Engineer: The target is a GNAT family acetyltransferase from Betaproteobacteria, possibly just one domain of the protein.

Its sequence is: MKAPQVNVQQLGLEPADDGDFEALLALRIAAMREGLERLGRFDPARVRERLGRSFSPANTRHILLDGQRVGFMAVTRGESMWRLDHLYVDPACAAQGIGGWALGRILGEADAEGVAVALTALKRSDANRFYERHGFRRIDENDWDVHYLRPAQNRSPRQES

The starting design, a helical minibinder of 73 residues, is: MDVAERAFLDLLLPFAALYIVGGEDEDDVNRRFREEMRRRGVSEEEVRRAGRRFARYLRNPIYREVVREHFRR

Structure prediction before any mutation:
């Protein structure tokens, strides 16, 4: 028996704009609800506050499946390091490799620029295994979070043309 | 837009290199890093947090290798 997988030709990315905040919030709430409810910590107002602090359309892309918005990712691109702020896929589309595809796009872009990518994930969550499979290494942690760093994997930024 | 995070991501490598590759004093490099964060409009609370985070990066073996590889020659 094979799990269903999407064809990469079905997948795409589309820049967000200022009018997308409420749609992105709804998707983030849907993606986080199950995990946070298990921990007794689901609070939609807090989710809104955190997304509002970090939201920038310039840093955000919708993830498309057959032209439909099924997730989003947000990356702050510093000159010397990038931070993955968000990567969420609608739970209705989960387990089809969409998140891995989206992460692969970000990491490919970072590798082309020769920059490392950092992120923070909750301790003891499914996200830990997901990011570790993609080359993220734990560099620090506190009581709640693990901080990850993924060094660039290919071309040196010092390579001359 | 998170002004503090963007500034941190822009400034981390060049200031880290002054210590890790250039051999300058760690405390002096951290002070100069924090001064530049402040010039970019980062609040004093966020500057203090960034300084502690910066110190953790400077001492992390994975990040030290990222810096050395960037300047490998």
């Amino acid at each position: 028996m094979k799990a269903p997988q999407v064809n990469v030709q079905q997948l795409g990315l589309e820049p967000a704009d200022d009018g997308d905040f409420e749609a992105l919030l709804a998707l983030r709430i849907a993606a986080m609800r199950e995990g946070l409810e298990r921990l007794g910590r689901f609070d939609p107002a807090r989710v809104r506050e955190r997304l509002g602090r970090s939201f920038s359309p310039a840093n955000t892309r919708h993830i498309l499946l057959d032209g439909q918005r099924v997730g989003f990712m947000a990356v702050t691109r510093g000159e010397s390091m990038w931070r993955l702020d968000h990567l969420y896929v609608d739970p209705a589309c989960a387990a089809q490799g969409i998140g891995g595809w989206a992460l692969g796009r970000i990491l490919g872009e970072a590798d082309a620029e020769g920059v490392a990518v950092a992120l923070t994930a909750l301790k003891r969550s499914d996200a830990n295994r997901f990011y570790e499979r993609h080359g993220f290494r734990r560099i620090d942690e506190n009581d709640w979070d693990v901080h990850y760093l993924r060094p660039a994997q290919n071309r040196s930024p010092r390579q001359e043309s | 837009m998170d002004v503090a995070e963007r500034a941190f991501l822009d400034l981390l490598l060049p200031f880290a290199a002054l210590y890790i590759v250039g051999g300058e004093d760690e405390d002096d490099v951290n002070r100069r890093f924090r001064e530049e964060m402040r010039r970019r409009g980062v609040s004093e609370e966020e500057v203090r947090r960034a300084g502690r985070r910066f110190a953790r990066y400077l001492r992390n073996p994975i990040y030290r290798e990222v810096v050395r590889e960037h300047f490998r020659r």

Where does the binder sit?

Analyst: On a surface of strands and loops. The binder's first helix lies against target residues T76 to R83, while its third and fourth helices meet a patch that includes the target's R137, I139, D140, L149 and P151. Nothing here is measured: all structures and effects on binding are computed predictions.

Engineer: How does the swap F71→Y fare?

Analyst: It ranks far better and becomes the parent sequence. Neither residue, in helix 4, makes a lasting contact with the target, but the pose shifts. The binder's L9 picks up the target's G78, while P14 and the backbone of D10 engage target S80. In exchange, binder E5 and L9 stop packing on target R83, and L12 leaves target M81. The added hydroxyl may act indirectly through the binder's own structure, though the contacts don't establish why it helps.

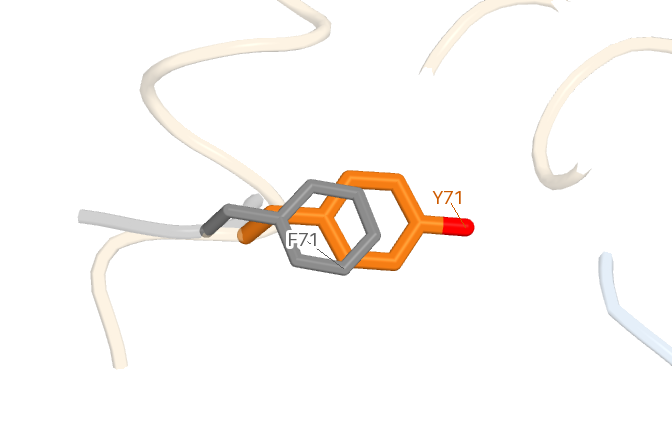
F71→Y, with the old binder laid onto the new pose and no target residue near enough to draw; close-ups show old side chains in gray, new ones in orange and target residues in blue. In every panel, a dashed line is a polar contact in that particular model; the discussion ignores those that don't recur across predictions.

Engineer: What about R73→W?

Analyst: That variant ranks far worse, so it is dropped. The arginine at the binder's tail only grazes the target's R155, yet with tryptophan no reliable pose emerges. A bulky aromatic may suit this end poorly, but so faint a contact doesn't account for the size of the loss.

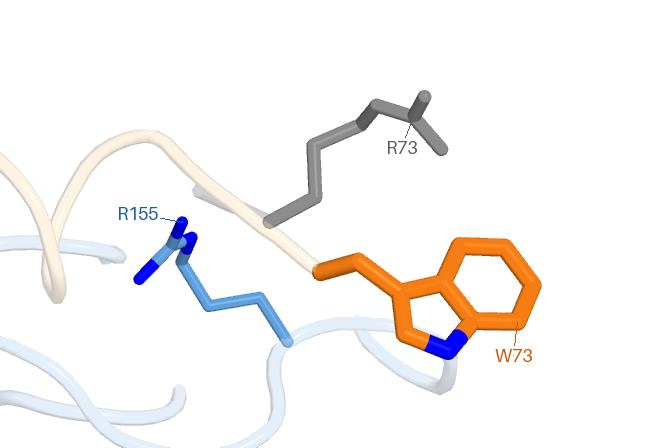
R73→W laid onto the parent's pose, with target R155.

Engineer: And M1→Y + R40→K together?

Analyst: The pair ranks far worse. The binder's M1 rests on target T76, whereas tyrosine merely brushes target R53 and S54. In helix 2, R40 forms a salt bridge with target E79, which lysine fails to hold despite having the same charge. Binder D10 also loses contacts with target E79 and S80. Arginine's longer reach may matter, but either swap could be responsible.

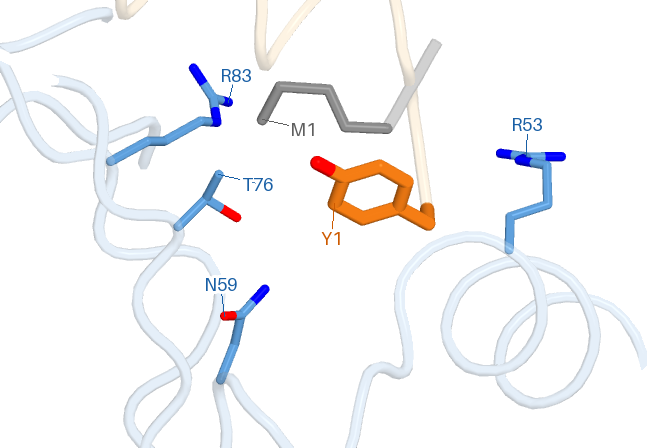
M1→Y, with target R53, N59, T76 and R83.

Engineer: What does L9→V do?

Analyst: It ranks far worse than the parent sequence. Leucine, in helix 1, packs against the target's G78 and M81, and with valine the binder has no dependable placement. Valine is shorter and branches right beside the backbone, so it probably cannot reach that surface, and it is also less comfortable in a helix.

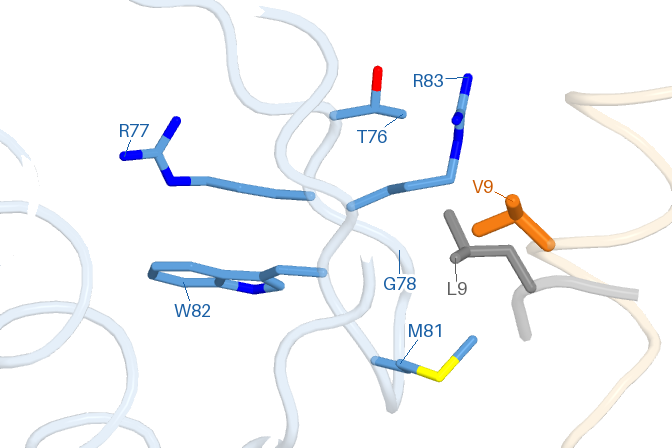
L9→V, with target T76, R77, G78, M81, W82 and R83.

Engineer: How about L13→G, one turn further along?

Analyst: The ranking is about level, and leucine stays. Its side chain lies against target M81. Glycine gives that up, but its backbone hydrogen-bonds to target S80 in a shifted pose. Binder L9 also gains hydrogen bonds to S80, while M1 loses target T76 and R6 loses the backbone of target R77. The new contacts seem to offset the lost ones.

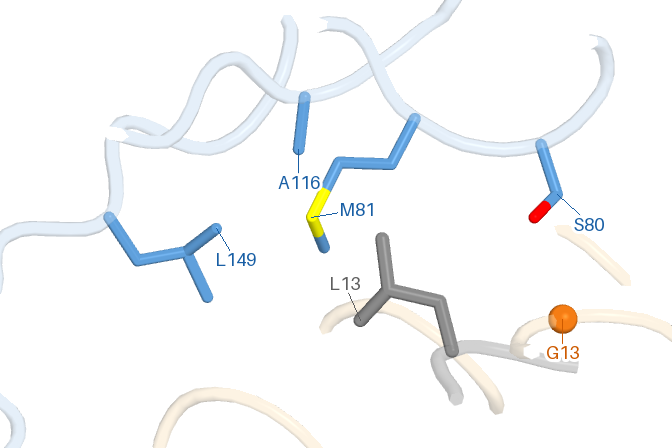
L13→G, with target S80, M81, A116 and L149.

Engineer: Where does P14→K + R40→Y land?

Analyst: This combination ranks far worse, with no trustworthy pose. In the parent sequence, P14 sits against target S80 and R40 pairs with target E79, so both swaps disturb the grip on the same loop. Tyrosine cannot form that salt bridge, and lysine replaces a compact ring with a long charged chain. Their effects can't be separated.

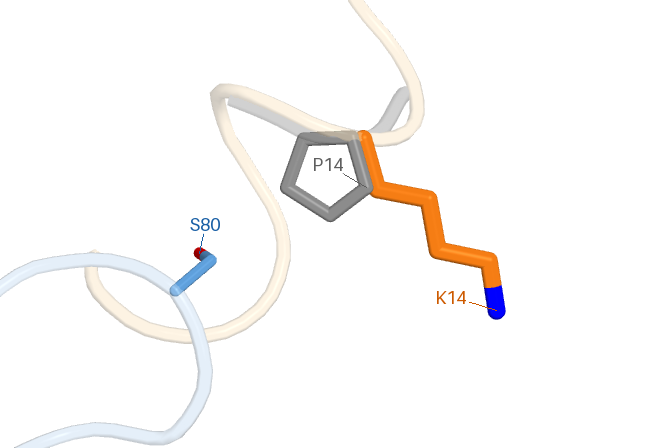
P14→K laid onto the parent's pose, with target S80.

Engineer: What happens with L9→M?

Analyst: Methionine ranks better, and the parent sequence now carries it along with Y71. Where leucine touches the target's G78 and M81, methionine spreads across T76, M81, W82 and R83. A long, flexible, unbranched side chain can plausibly follow this strand surface more closely. That fits the valine result too: reach appears to count at position 9.

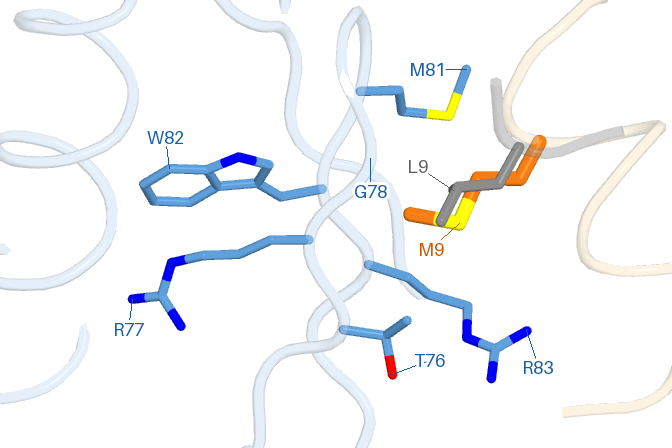
L9→M, with target T76, R77, G78, M81, W82 and R83.

Engineer: And L13→I + R73→S?

Analyst: Together they rank far worse. Isoleucine still packs on target M81, as leucine does, and serine loses only the arginine's glancing touch on target R155. The contacts offer little explanation. Isoleucine's branching could strain helix 1, or the binder's R73 could matter in some less direct way.

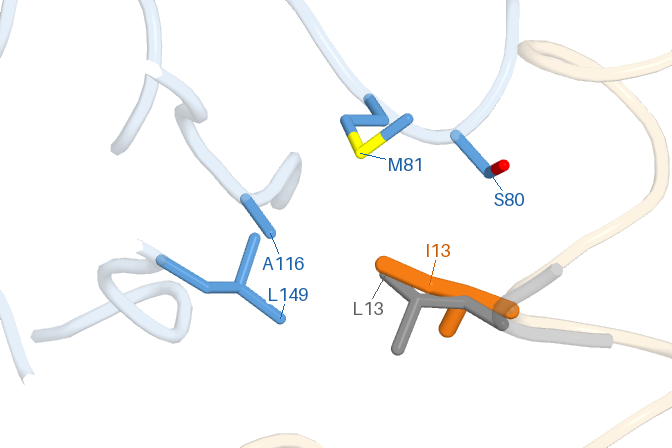
L13→I, with target S80, M81, A116 and L149.

Engineer: How does M1→W compare?

Analyst: It ranks worse, so methionine remains. The first residue moves from target T76 to target R83. Meanwhile, the binder's E5 loses its salt bridge to R83, and M9 comes away from target T76 and W82. The large ring seems to win its own contact at the expense of more useful ones nearby.

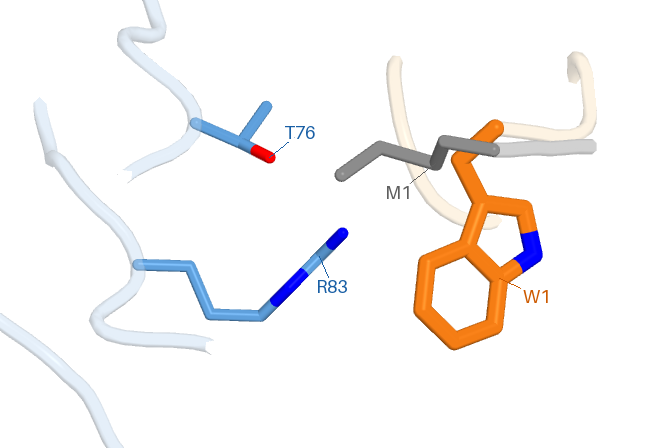
M1→W, with target T76 and R83.

Engineer: What is the result for H70→L?

Analyst: Leucine ranks far worse and leaves the pose uncertain. This histidine in helix 4 nestles against the target's V115, A116, P151 and A152, and hydrogen-bonds to the backbone of A152. Leucine can supply nonpolar surface, but neither the flat ring nor the hydrogen bond, which is probably why it falls short.

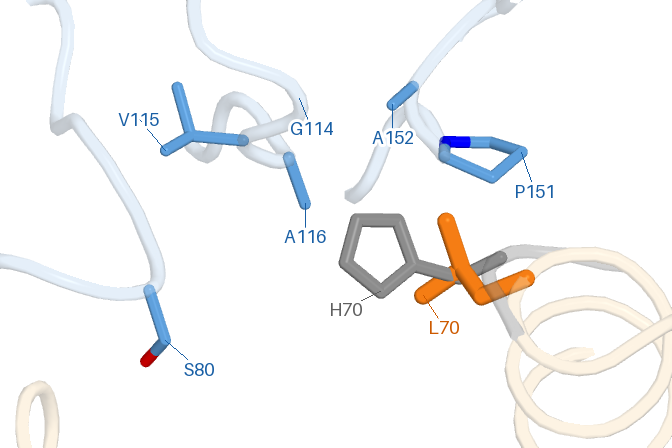
H70→L laid onto the parent's pose, with target residues including V115, A116, P151 and A152.

Engineer: What about its neighbor, with E69→Y?

Analyst: The variant ranks far worse. Glutamate makes a salt bridge with target R137 and leans on target P151, while the tyrosine version has no convincing pose. An aromatic ring could in principle stack on proline, but it lacks the negative charge that likely holds helix 4 to the arginine.

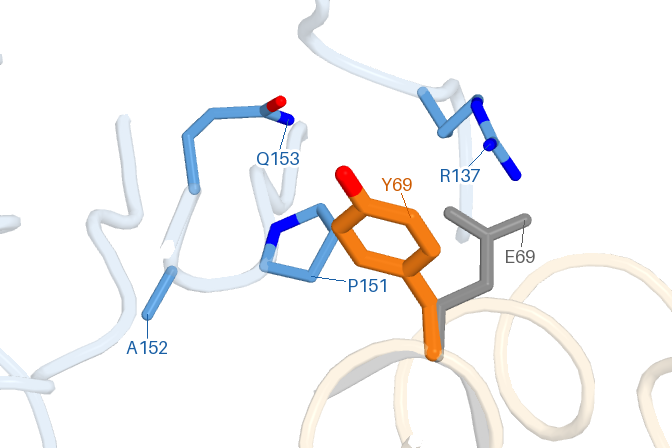
E69→Y laid onto the parent's pose, with target R137, P151, A152 and Q153.

Engineer: And L13→A?

Analyst: Alanine ranks far worse, with no settled binding mode. It removes most of the side chain that covers target M81. Lost packing can't be the whole story, though, since glycine removes more and breaks even. Glycine may allow a rearrangement that alanine doesn't, but that comparison uses the earlier parent sequence with L9, so the cause stays open.

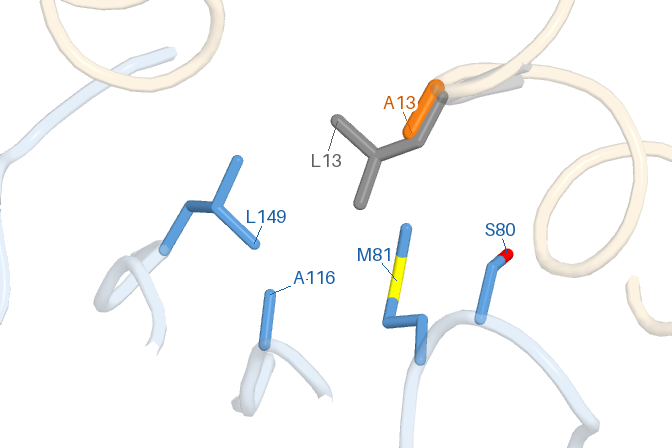
L13→A laid onto the parent's pose, with target S80, M81, A116 and L149.

Engineer: What comes of E69→R?

Analyst: Reversing the charge ranks far worse, and no firm pose results. The glutamate's attraction to target R137 would give way to repulsion between arginines. Taken with the tyrosine variant, this suggests that the binder needs an acidic side chain here.

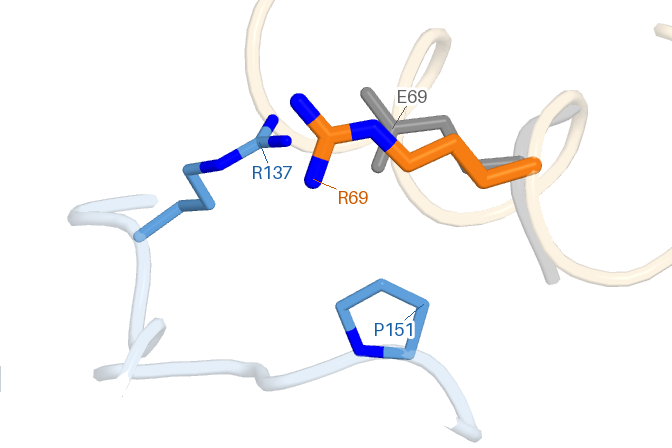
E69→R laid onto the parent's pose, with target R137 and P151.

Engineer: How does H70→Y do?

Analyst: It also ranks far worse, again without a reliable placement. Tyrosine keeps a ring and a hydrogen-bonding group, but it is longer, and its hydroxyl would sit well beyond histidine's nitrogens. The niche between target A116 and A152 appears to need histidine's particular size and geometry.

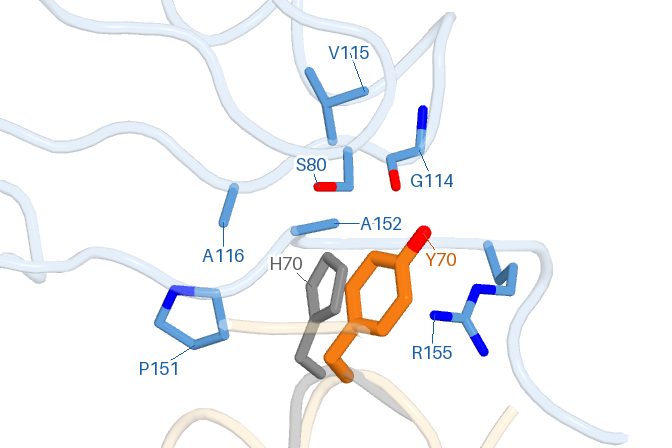
H70→Y laid onto the parent's pose, with target residues including V115, A116, P151, A152 and R155.

Engineer: What about I62→T + Y63→F?

Analyst: This variant ranks better, and both swaps join the parent sequence. The contacts in this part of helix 4 hardly change. Threonine, like isoleucine, only skims target R137, R138 and I139, and phenylalanine packs on target I139 and L149 as tyrosine does. Shedding the hydroxyl may suit those nonpolar partners, and threonine may suit a partly exposed edge, but neither swap can take the credit alone.

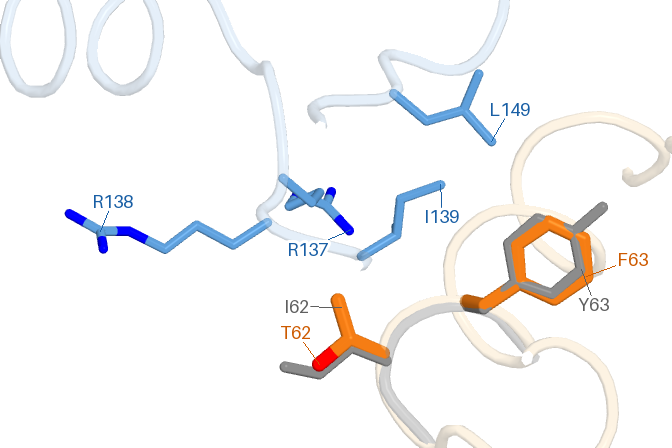
I62→T + Y63→F, with target R137, R138, I139 and L149.

Engineer: And L13→Y + F63→A?

Analyst: Against the updated parent sequence, it ranks far worse, and the pose becomes doubtful. Tyrosine puts a larger, more polar group where leucine meets target M81, and alanine strips away the ring that covers target I139 and L149. Crowding at one patch, a gap at the other, or both could explain it.

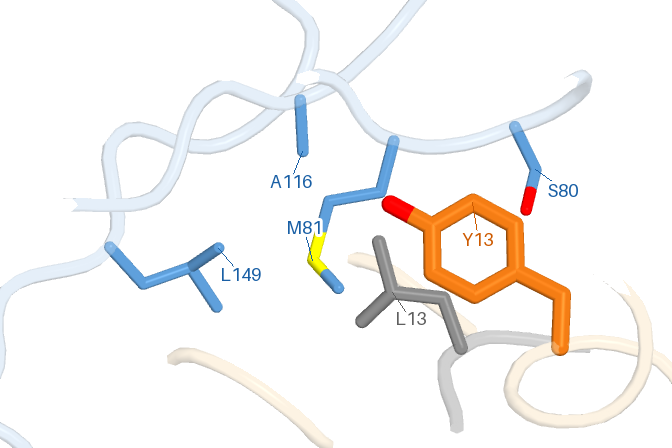
L13→Y, with target S80, M81, A116 and L149.

Engineer: How does D10→R + H70→V turn out?

Analyst: It ranks far worse and is set aside. The binder's D10 packs on target E79 and hydrogen-bonds to its backbone, despite their like charges. Arginine might seem a natural partner for E79, yet it makes no stable contact. The pose shifts, with valine landing on target S80, away from histidine's niche, and binder M1 and M9 both losing target T76. Since the other replacements of H70 fare badly alone, the arginine's share is unclear.

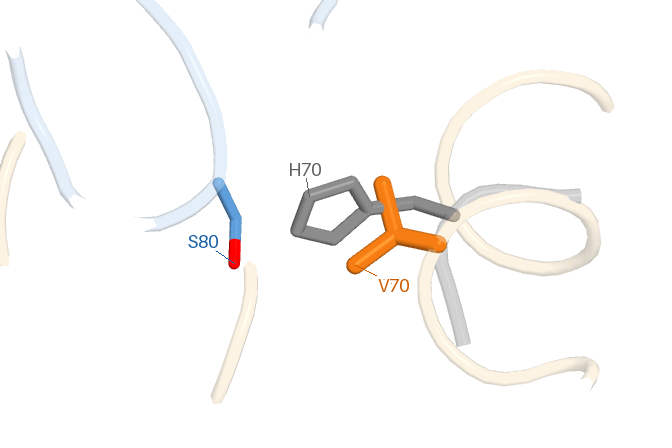
H70→V, with the old binder laid onto the new pose and target S80 drawn.

Engineer: Which design comes out best overall?

Analyst: The one carrying L9→M + I62→T + Y63→F + F71→Y. It ranks far better than the start, and its interface is predicted with confidence.

Its sequence is: MDVAERAFMDLLLPFAALYIVGGEDEDDVNRRFREEMRRRGVSEEEVRRAGRRFARYLRNPTFREVVREHYRR

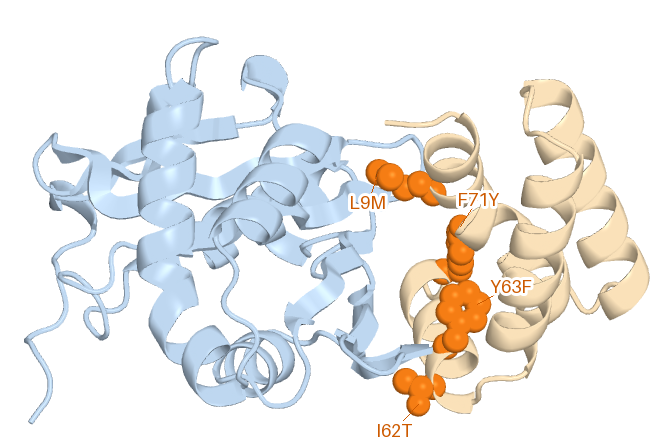
The final complex, with the target in pale blue, the binder in pale orange and side chains that differ from the start as orange spheres.

Engineer: So what does this target want from a binder?

Analyst: The predictions favor a grip on two patches. At the first, binder position 9 does best with a long, flexible methionine across target T76 and M81 to R83, supported by L12 and L13 on M81. Binder E5 and R40 supply opposite charges to target R83 and E79, and D10 hydrogen-bonds to that loop.

At the second, they favor an aromatic ring at binder position 63 over target I139 and L149, an acid at 69 facing target R137, and histidine at 70 reaching the backbone of target A152. Binder R56 and Y57 add contacts with target D140. Tyrosine is preferred to phenylalanine at 71, although it has no steady contact.

The changes to avoid, for predicted binding, are valine at binder position 9, alanine at 13, bulky aromatics at either terminus, loss of the negative charge at 69, and replacement of H70.